Side-chain preferences of a minibinder against an HxlR-type helix-turn-helix protein

The target was a bacterial protein containing an HxlR-type helix-turn-helix domain. Its binding site was a largely helical surface, with a hydrophobic centre bordered by polar and charged residues.

The target sequence, possibly one domain of a larger protein, was: MSDPRLAEPKFPKIACVEDVEDAISILEGRWKMLIVAHLYGEPVLRFSELRRAIPQVSQKMLIQQLRGLEDDGVVMRTIYPQVPPKVEYQLTELGRGLGPVFLALLDWAQLRRASLGEGDVAEDESPGLQN

The starting design was a three-helix minibinder of 66 residues: SREEEVAVRKAIVSFLAGIYVEQAGPGNEEAVRKAKELEAMGENTDDPELIGRISLDLFARLKQYQ

Computed backbone of the complex, before any changes:
Amino acid sequence: MSDPRLAEPKFPKIACVEDVEDAISILEGRWKMLIVAHLYGEPVLRFSELRRAIPQVSQKMLIQQLRGLEDDGVVMRTIYPQVPPKVEYQLTELGRGLGPVFLALLDWAQLRRASLGEGDVAEDESPGLQN
Amino acid sequence: SREEEVAVRKAIVSFLAGIYVEQAGPGNEEAVRKAKELEAMGENTDDPELIGRISLDLFARLKQYQ
Repeated sequence: MSDPRLAEPKFPKIACVEDVEDAISILEGRWKMLIVAHLYGEPVLRFSELRRAIPQVSQKMLIQQLRGLEDDGVVMRTIYPQVPPKVEYQLTELGRGLGPVFLALLDWAQLRRASLGEGDVAEDESPGLQN
Repeated sequence: SREEEVAVRKAIVSFLAGIYVEQAGPGNEEAVRKAKELEAMGENTDDPELIGRISLDLFARLKQYQ
């Protein structure tokens, strides 16, 4: 899906609730976030490598999720015309822009855990741990 | 489930490793080597507490660049 570069705004539109809703919908669902997270750690991955990293996802579902991320401009697919063909996935520049977003969510999630569940968990057990 | 928790925690390690390298600079060979080491450690275990400690280490490292 193309990014038209704001070819014709009638008036400047600042980011607003609808833009935030769009961003949230792009990441909606467990598999999309896991895919993006792995592609952040490994710059280029083949389909089989993503399957191995997320063994819970079916092949059909992984294809659908990758297609959605591609349509939203977050992931790009590169096909090398060789025999057999090599297909690789990586984050676009737009997709890499999600890194600070994920980091902020992890920070906020830690604040929330501290606010809600002070139980007997070792103090600050692990800021990066997710329950 | 436990399997899902482990998978989520491994994805977080992979993400934090990538962020750490980005913050330190891809030409920072020491940071790249350490990120790969920690990511590999996370992939080689299914112990969620160990994976969580790896995330904590990465999180602490990347915060020094913020």

The binder initially relied on helix 1, whose Phe15 lay among the target's Ala37, Tyr40, Gly99, Phe102, Leu103 and Leu106. Each trial edited the best design so far and was compared with it. All structures and outcomes came from a model's prediction and assessment of each interface, and none was measured.

The first trial, p.Ser55Ile in helix 3, was predicted to be tolerated, with no gain. Neither serine nor isoleucine made lasting contact with the target, so the added hydrophobic surface apparently had no partner. Nearby, the binder's Phe59 lost its contact with target Leu103. The starting design was retained.

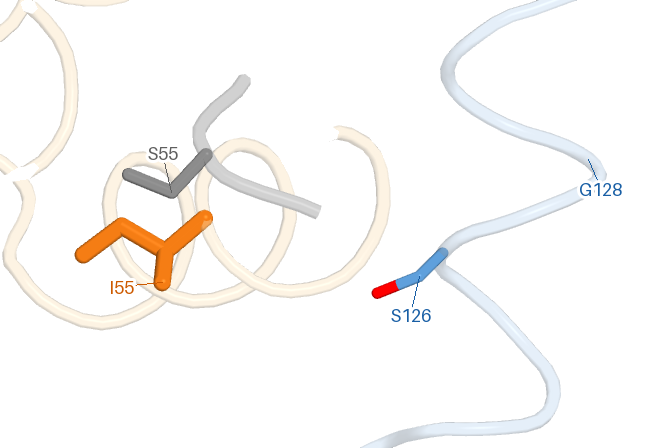
The p.Ser55Ile edit, with the old side chain gray, the new one orange and target Ser126 and Gly128 blue. Dashes in these pictures mark polar contacts in a single prediction; only those that persist from model to model count as bonds in the text.

The second trial combined p.Ala7Lys, p.Ala11Gly, p.Gly18Ser and p.Ile51Glu, and came out behind in the prediction. In helix 1, Ala11 had rested against target Leu34 and His38, while Ala7 and Gly18 only grazed the site; Ile51 in helix 3 made no stable contact. The variant could not be placed reliably and was dropped. Glycine may have cost packing and helix stability, but its effect was not isolated.

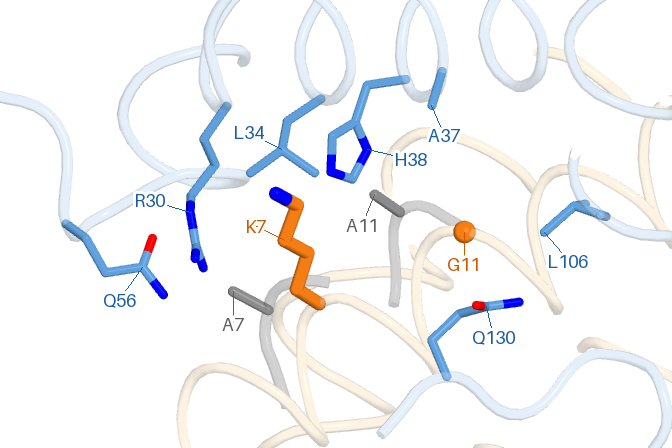
The p.Ala11Gly and p.Ala7Lys edits, overlaid on the earlier pose, near target Leu34, His38 and Gln56.

In the third trial, p.Phe59Arg in helix 3 scored above the starting design and was carried forward. Arginine preserved phenylalanine's contact with target Leu103 and added a salt bridge to target Asp107. Its aliphatic stem and charged tip probably suited this boundary between nonpolar and acidic surface. The binder also shifted, bringing its Glu4, Ile19 and Glu22 to target Gln56, Leu103 and Arg96, respectively, while its Ala11 and Ser14 parted from target Leu34 and His38.

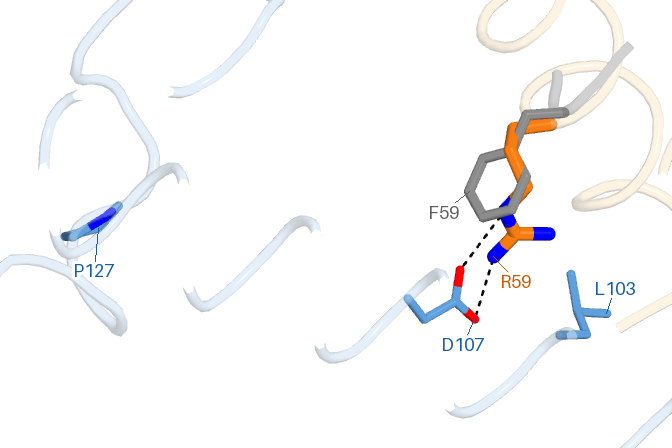
The p.Phe59Arg edit beside target Leu103, Asp107 and Pro127.

The fourth trial introduced p.Glu3Asn, p.Glu4Gln, p.Glu22Ile and p.Leu62Glu, with a strongly negative predicted effect. The binder's Glu3 had touched target Gln56, its Glu4 had paired with target Arg30, and its Glu22 had engaged target Tyr40 and Arg96. No dependable pose emerged, and the edits were discarded. Stripping these charges from helix 1 may have mattered, as may placing a carboxylate where the binder's Leu62 had skirted target Leu103.

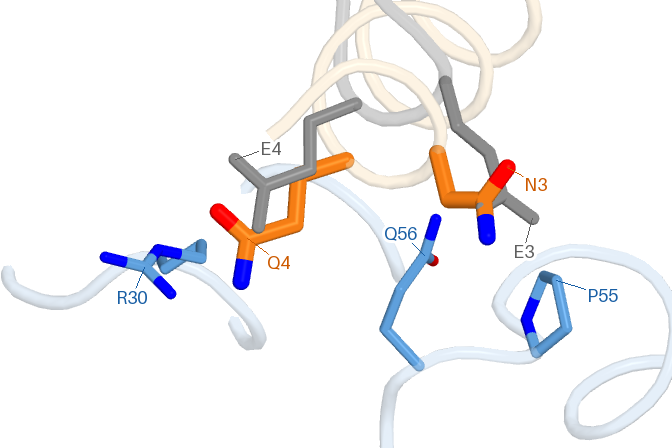
The p.Glu4Gln and p.Glu3Asn edits with target Arg30, Pro55 and Gln56.

The fifth trial, p.Val8Ala in helix 1, scored about level with the best design so far. Valine had sat against target Leu34, which the shorter alanine scarcely reached, and the salt bridge from binder Glu22 to target Arg96 also disappeared. Neither interaction therefore seemed essential, although valine was kept.

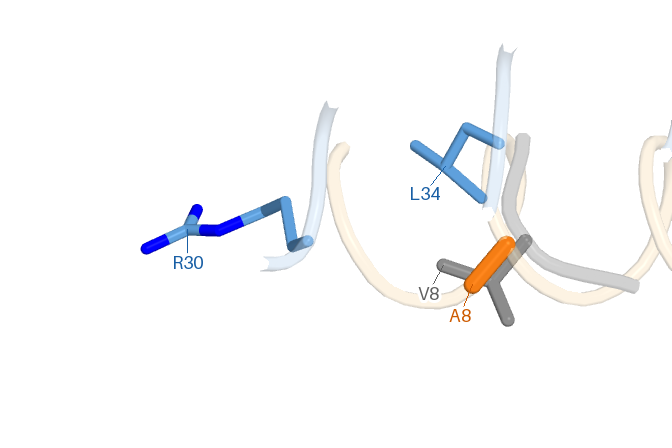
The p.Val8Ala edit near target Arg30 and Leu34.

In the sixth trial, p.Ile19Tyr in helix 1 was predicted to be advantageous and was adopted. Isoleucine had contacted target Tyr40, Gly99 and Leu103; tyrosine maintained these contacts and extended to target Pro100. A broad ring plausibly covered the shallow glycine and proline surface more fully than a branched chain could. The binder's Ser14 also returned to target His38.

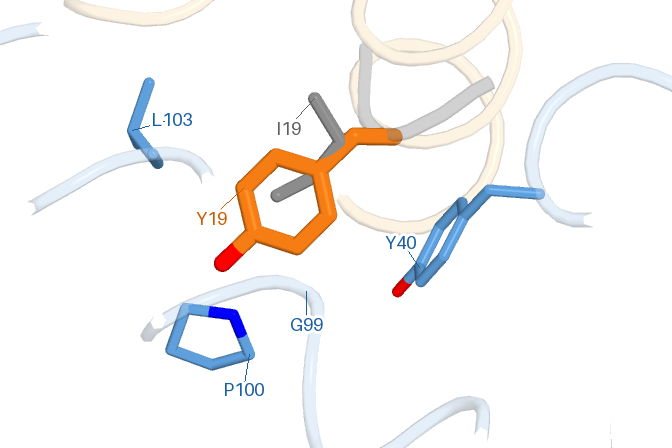
The p.Ile19Tyr edit among target Tyr40, Gly99, Pro100 and Leu103.

The seventh trial, p.Glu22Leu in helix 1, scored below the best design so far. Glutamate had lain against target Tyr40 and formed a hydrogen bond with it, whereas leucine, whose side chain cannot form one, only brushed that residue. The position appeared to favor a polar partner for the tyrosine, and glutamate stayed.

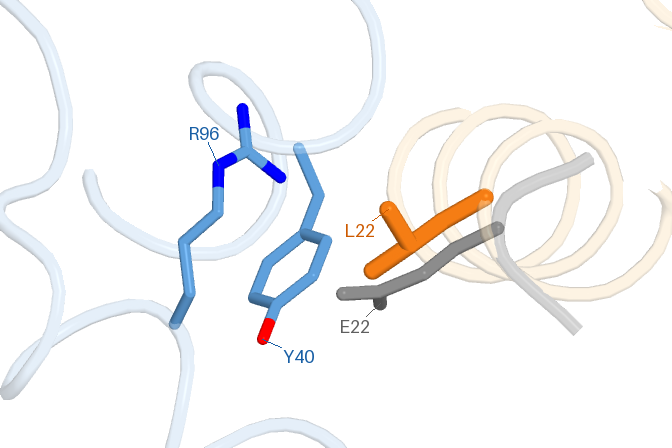
The p.Glu22Leu edit with target Tyr40 and Arg96.

Together, p.Ser14Asp, p.Glu39Leu, p.Arg53His and p.Arg59Ile came out far behind in the prediction for the eighth trial and were rejected. The binder's Asp14 gained a hydrogen bond to target His38 but brought negative charge close to target Glu42, even as its Leu39 removed a similar repulsion. Its Ile59 lacked arginine's salt bridge to target Asp107 and hydrogen bond to target Gln110. Binder positions 53 and 22 also lost touch with target Asn131 and Tyr40, respectively. Poorer charge matching was a plausible cause, though no single edit could be blamed.

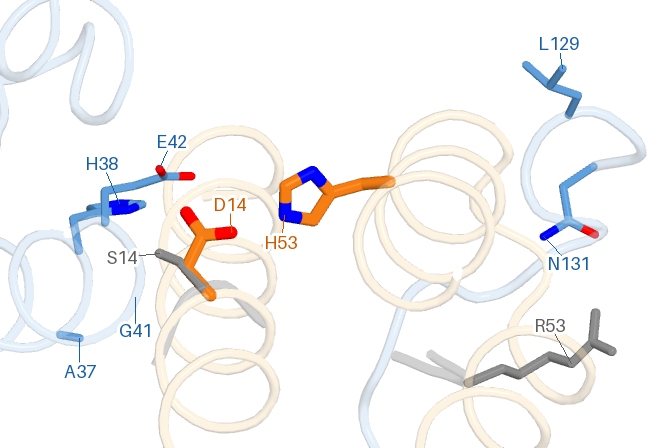
The p.Ser14Asp and p.Arg53His edits with target His38, Glu42 and Asn131.

The ninth trial tested p.Arg53His alone, and the predicted effect was negative. From helix 3, arginine had reached Asn131 at the target's C terminus, while the shorter histidine found no steady partner. Lost reach might explain the result, although a contact with a potentially mobile chain end is weak evidence. Arginine was retained.

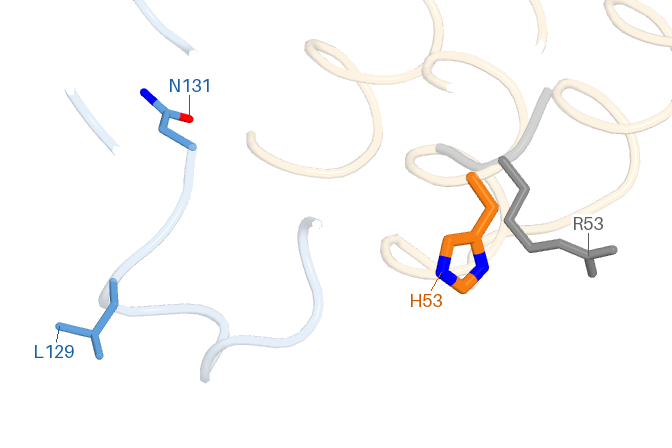
The p.Arg53His edit near target Leu129 and Asn131.

In the tenth trial, p.Lys10Ser in helix 1 was predicted to be damaging and was not kept. Both side chains made only marginal contact with target His38, so the contacts did not explain the outcome. Serine's lower helix propensity was one possible cause.

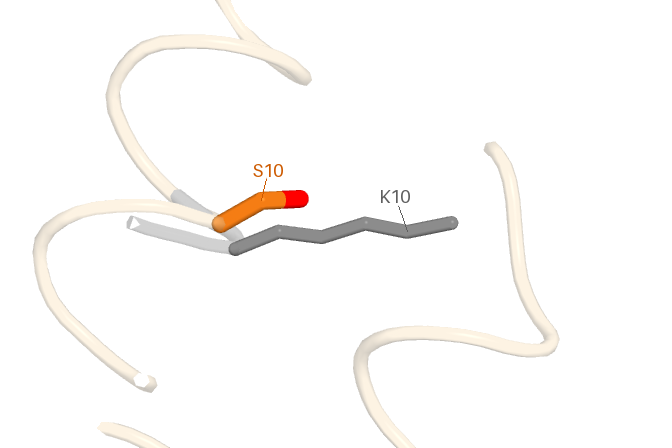
The p.Lys10Ser edit, with no target residue close enough to be drawn.

The eleventh trial combined p.Glu4Asn, p.Ala7Gly, p.Arg53Val and p.Leu62Val; the predicted effect was neutral, leaving the best design so far unchanged. Binder position 4 traded its salt bridge with target Arg30 for simple packing, and positions 7 and 53 lost contact with the target. Meanwhile, the binder's Val62 settled against target Leu103 and its Leu16 against target Leu106. These gains may have offset the losses, and the binder's Arg53 was evidently replaceable in this setting.

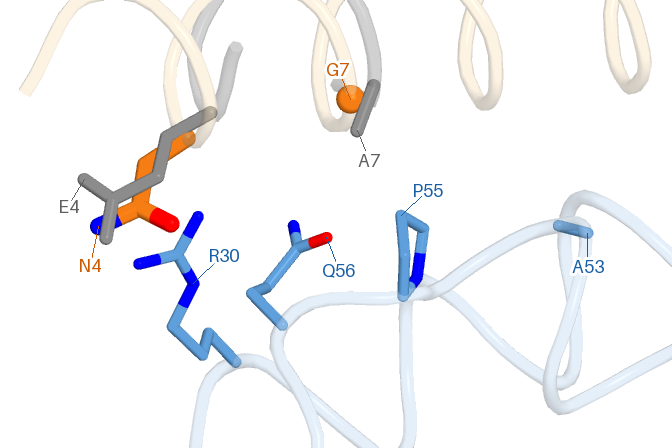
The p.Glu4Asn and p.Ala7Gly edits with target Arg30, Ala53, Pro55 and Gln56.

With p.Ala11Val, p.Phe15Asp, p.Arg53Pro and p.Leu62Arg, the twelfth trial scored far below the best design so far and was set aside. The prediction gave no trustworthy arrangement of the complex. The binder's Phe15 had filled the hydrophobic centre of the site, where a short, charged aspartate would be costly to bury. That was a likely cause, but proline could also have disrupted helix 3, and the other edits may have contributed.

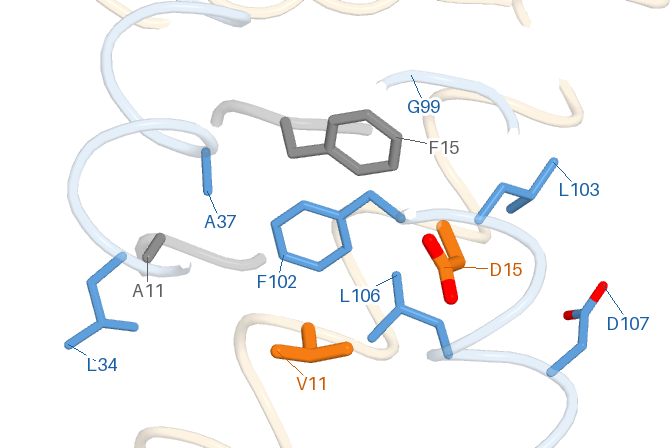
The p.Phe15Asp and p.Ala11Val edits, overlaid on the earlier pose, near target Leu34, Ala37, Phe102, Leu103 and Leu106.

The thirteenth trial, p.Glu39Lys in helix 2, came out ahead in the prediction and was carried forward. Glutamate had sat close to the like charge of target Glu42. Lysine instead formed a salt bridge with that residue and lay along it and the adjacent Gly41, so the gain probably came from turning repulsion into attraction. The binder's Leu16 and Arg59 also gained packing against target Leu106 and Leu103, respectively.

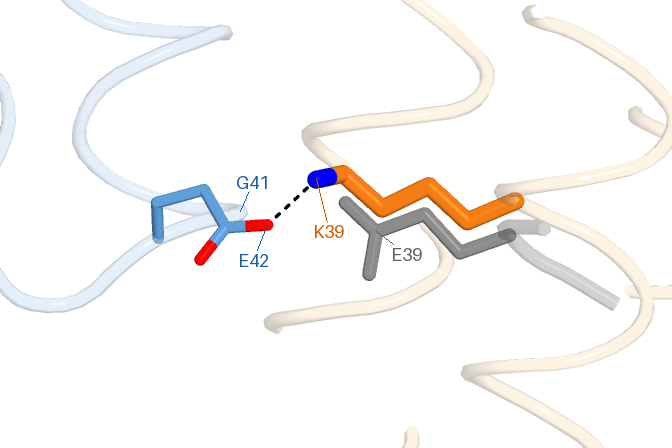
The p.Glu39Lys edit beside target Gly41 and Glu42.

In the fourteenth trial, p.Ala7Met, p.Ser14Val, p.Pro26Tyr and p.Leu62Ile had a positive predicted effect, and all were adopted. Where alanine had merely grazed target Gln56, the binder's Met7 reached across target Trp31, Leu34, Ile54, Pro55 and Gln56. Its Val14 kept contact with target His38 and added Gly41, and its Glu3 gained a hydrogen bond to target Gln56. The binder's loop residue Tyr26 hardly reached target Arg96, while its positions 11, 22 and 62 lost packing against target Leu34, Tyr40 and Leu103, respectively. A flexible methionine filling a largely nonpolar patch was an attractive explanation, but no variant isolated it.

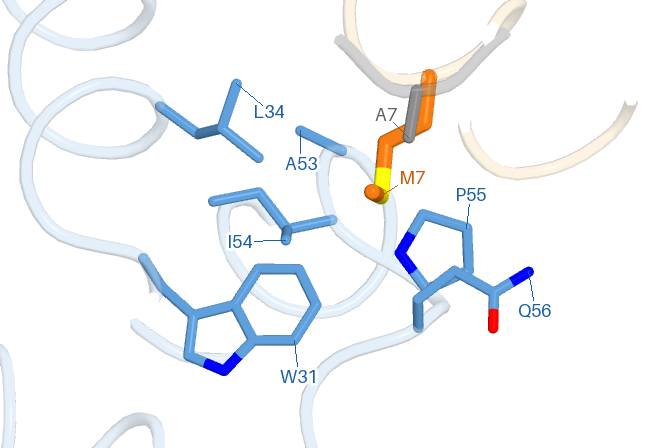
The p.Ala7Met edit among target Trp31, Leu34, Ile54, Pro55 and Gln56.

The fifteenth trial, p.Val14Phe in helix 1, came out about even in the prediction. Phenylalanine preserved valine's contacts with target His38 and Gly41 and also reached Glu42, while the binder's Glu22 again leaned on target Tyr40. Extra hydrophobic bulk seemed to offer little at this polar rim, and valine remained.

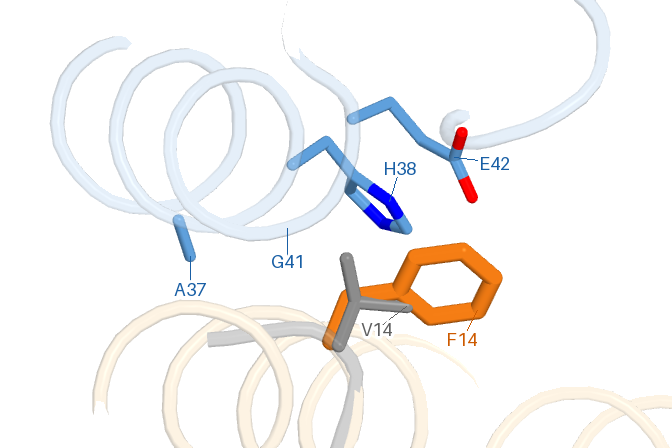
The p.Val14Phe edit with target Ala37, His38, Gly41 and Glu42.

In the sixteenth trial, p.Tyr19Phe was predicted to be tolerated, without displacing tyrosine from the design. Both rings covered target Tyr40, Gly99, Pro100 and Leu103. Since removing the hydroxyl changed so little, the earlier gain at this helix 1 position probably came from the aromatic ring itself.

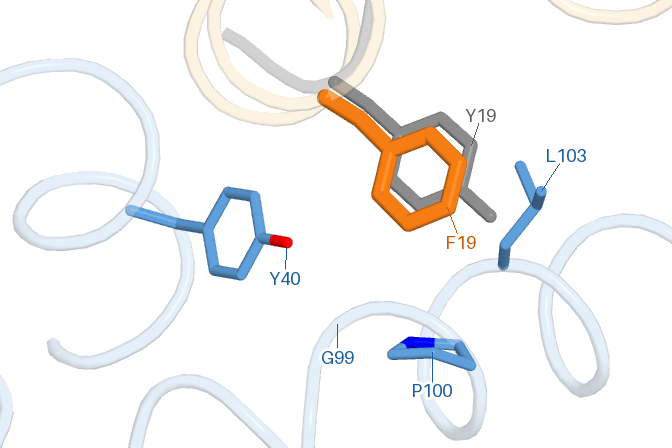
The p.Tyr19Phe edit among target Tyr40, Gly99, Pro100 and Leu103.

The seventeenth trial brought together p.Glu4Asp, p.Leu16Val, p.Gly18Leu and p.Tyr26Leu, which were predicted to be severely damaging and were discarded. The binder's Glu4 and Leu16 had contacted target Gln56 and Leu106, its Gly18 had lain just beside target Tyr40 and Gly41, and its Tyr26 had been peripheral. Leucine in place of glycine might have crowded helix 1 off the site, but the variant's placement was too uncertain to distinguish this from the effects of the shortened side chains.

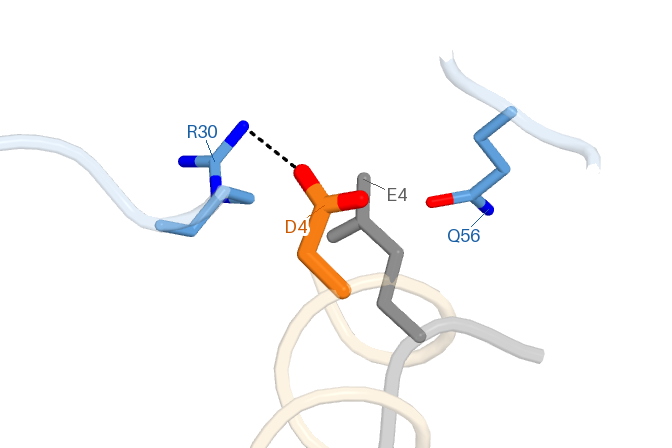
The p.Glu4Asp edit near target Arg30 and Gln56.

The eighteenth trial, p.Ala11Glu in helix 1, scored far below the best design so far, and alanine was kept. Alanine had fitted against target His38, whereas glutamate contacted target Leu34 and formed a salt bridge with Arg30 in a shifted pose. The binder's Glu3 and Glu4 lost their hold on target Gln56, and its Met7 left target Leu34. The larger, charged residue apparently displaced the helix at a cost that the new salt bridge could not repay.

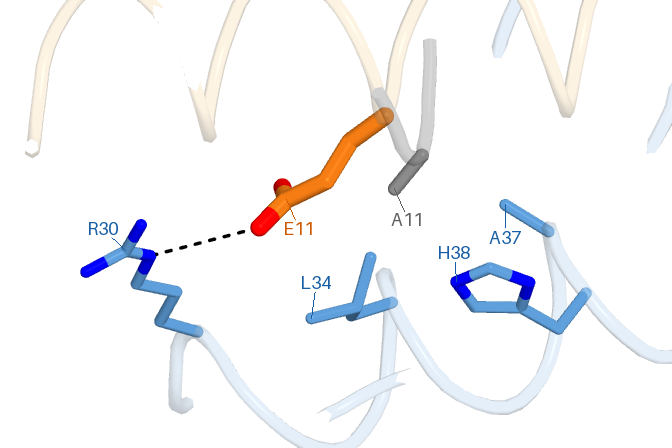
The p.Ala11Glu edit with target Arg30, Leu34, Ala37 and His38.

The best design overall came from the fourteenth trial and carried p.Ala7Met, p.Ser14Val, p.Ile19Tyr, p.Pro26Tyr, p.Glu39Lys, p.Phe59Arg and p.Leu62Ile. It scored far above the starting design, and its interface was predicted with confidence.

Its sequence was: SREEEVMVRKAIVVFLAGYYVEQAGYGNEEAVRKAKELKAMGENTDDPELIGRISLDLRARIKQYQ

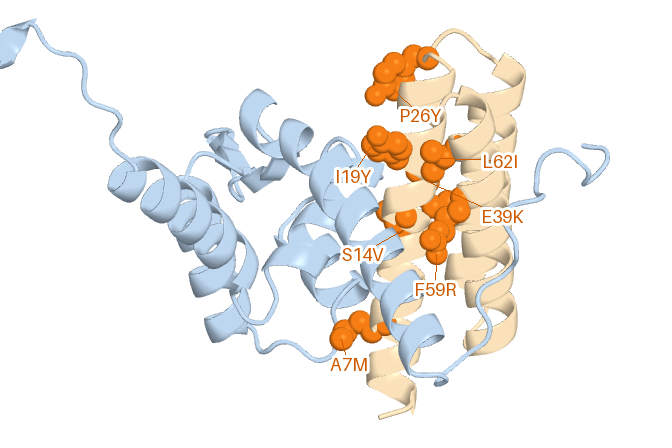
The whole final complex, with the target pale blue, the binder pale orange and side chains that differ from the start as orange spheres.

Against this target, the predictions favored a binder whose first helix presented a hydrophobic face: Phe15 at the centre, an aromatic ring at position 19 over target Gly99 and Pro100, and a small alanine at position 11 against target His38. The binder's Ile12 and Leu16 supported this face at target Leu106, and its Met7 extended it towards target Trp31, although methionine was favored only as part of a group. Binder position 8 accepted a smaller nonpolar residue, and position 14 a larger one.

Around that face, the predictions favored complementary polar groups, with binder Glu22 hydrogen-bonded to target Tyr40, binder Lys39 paired with target Glu42, and binder Arg59 paired with target Asp107. They disfavored glutamate at binder position 11, leucine at 22, negative charge facing target Glu42 and, for less clear reasons, serine at 10 and histidine at 53. On the weaker evidence of combined edits, they also argued against a charge at binder position 15 or bulk at 18.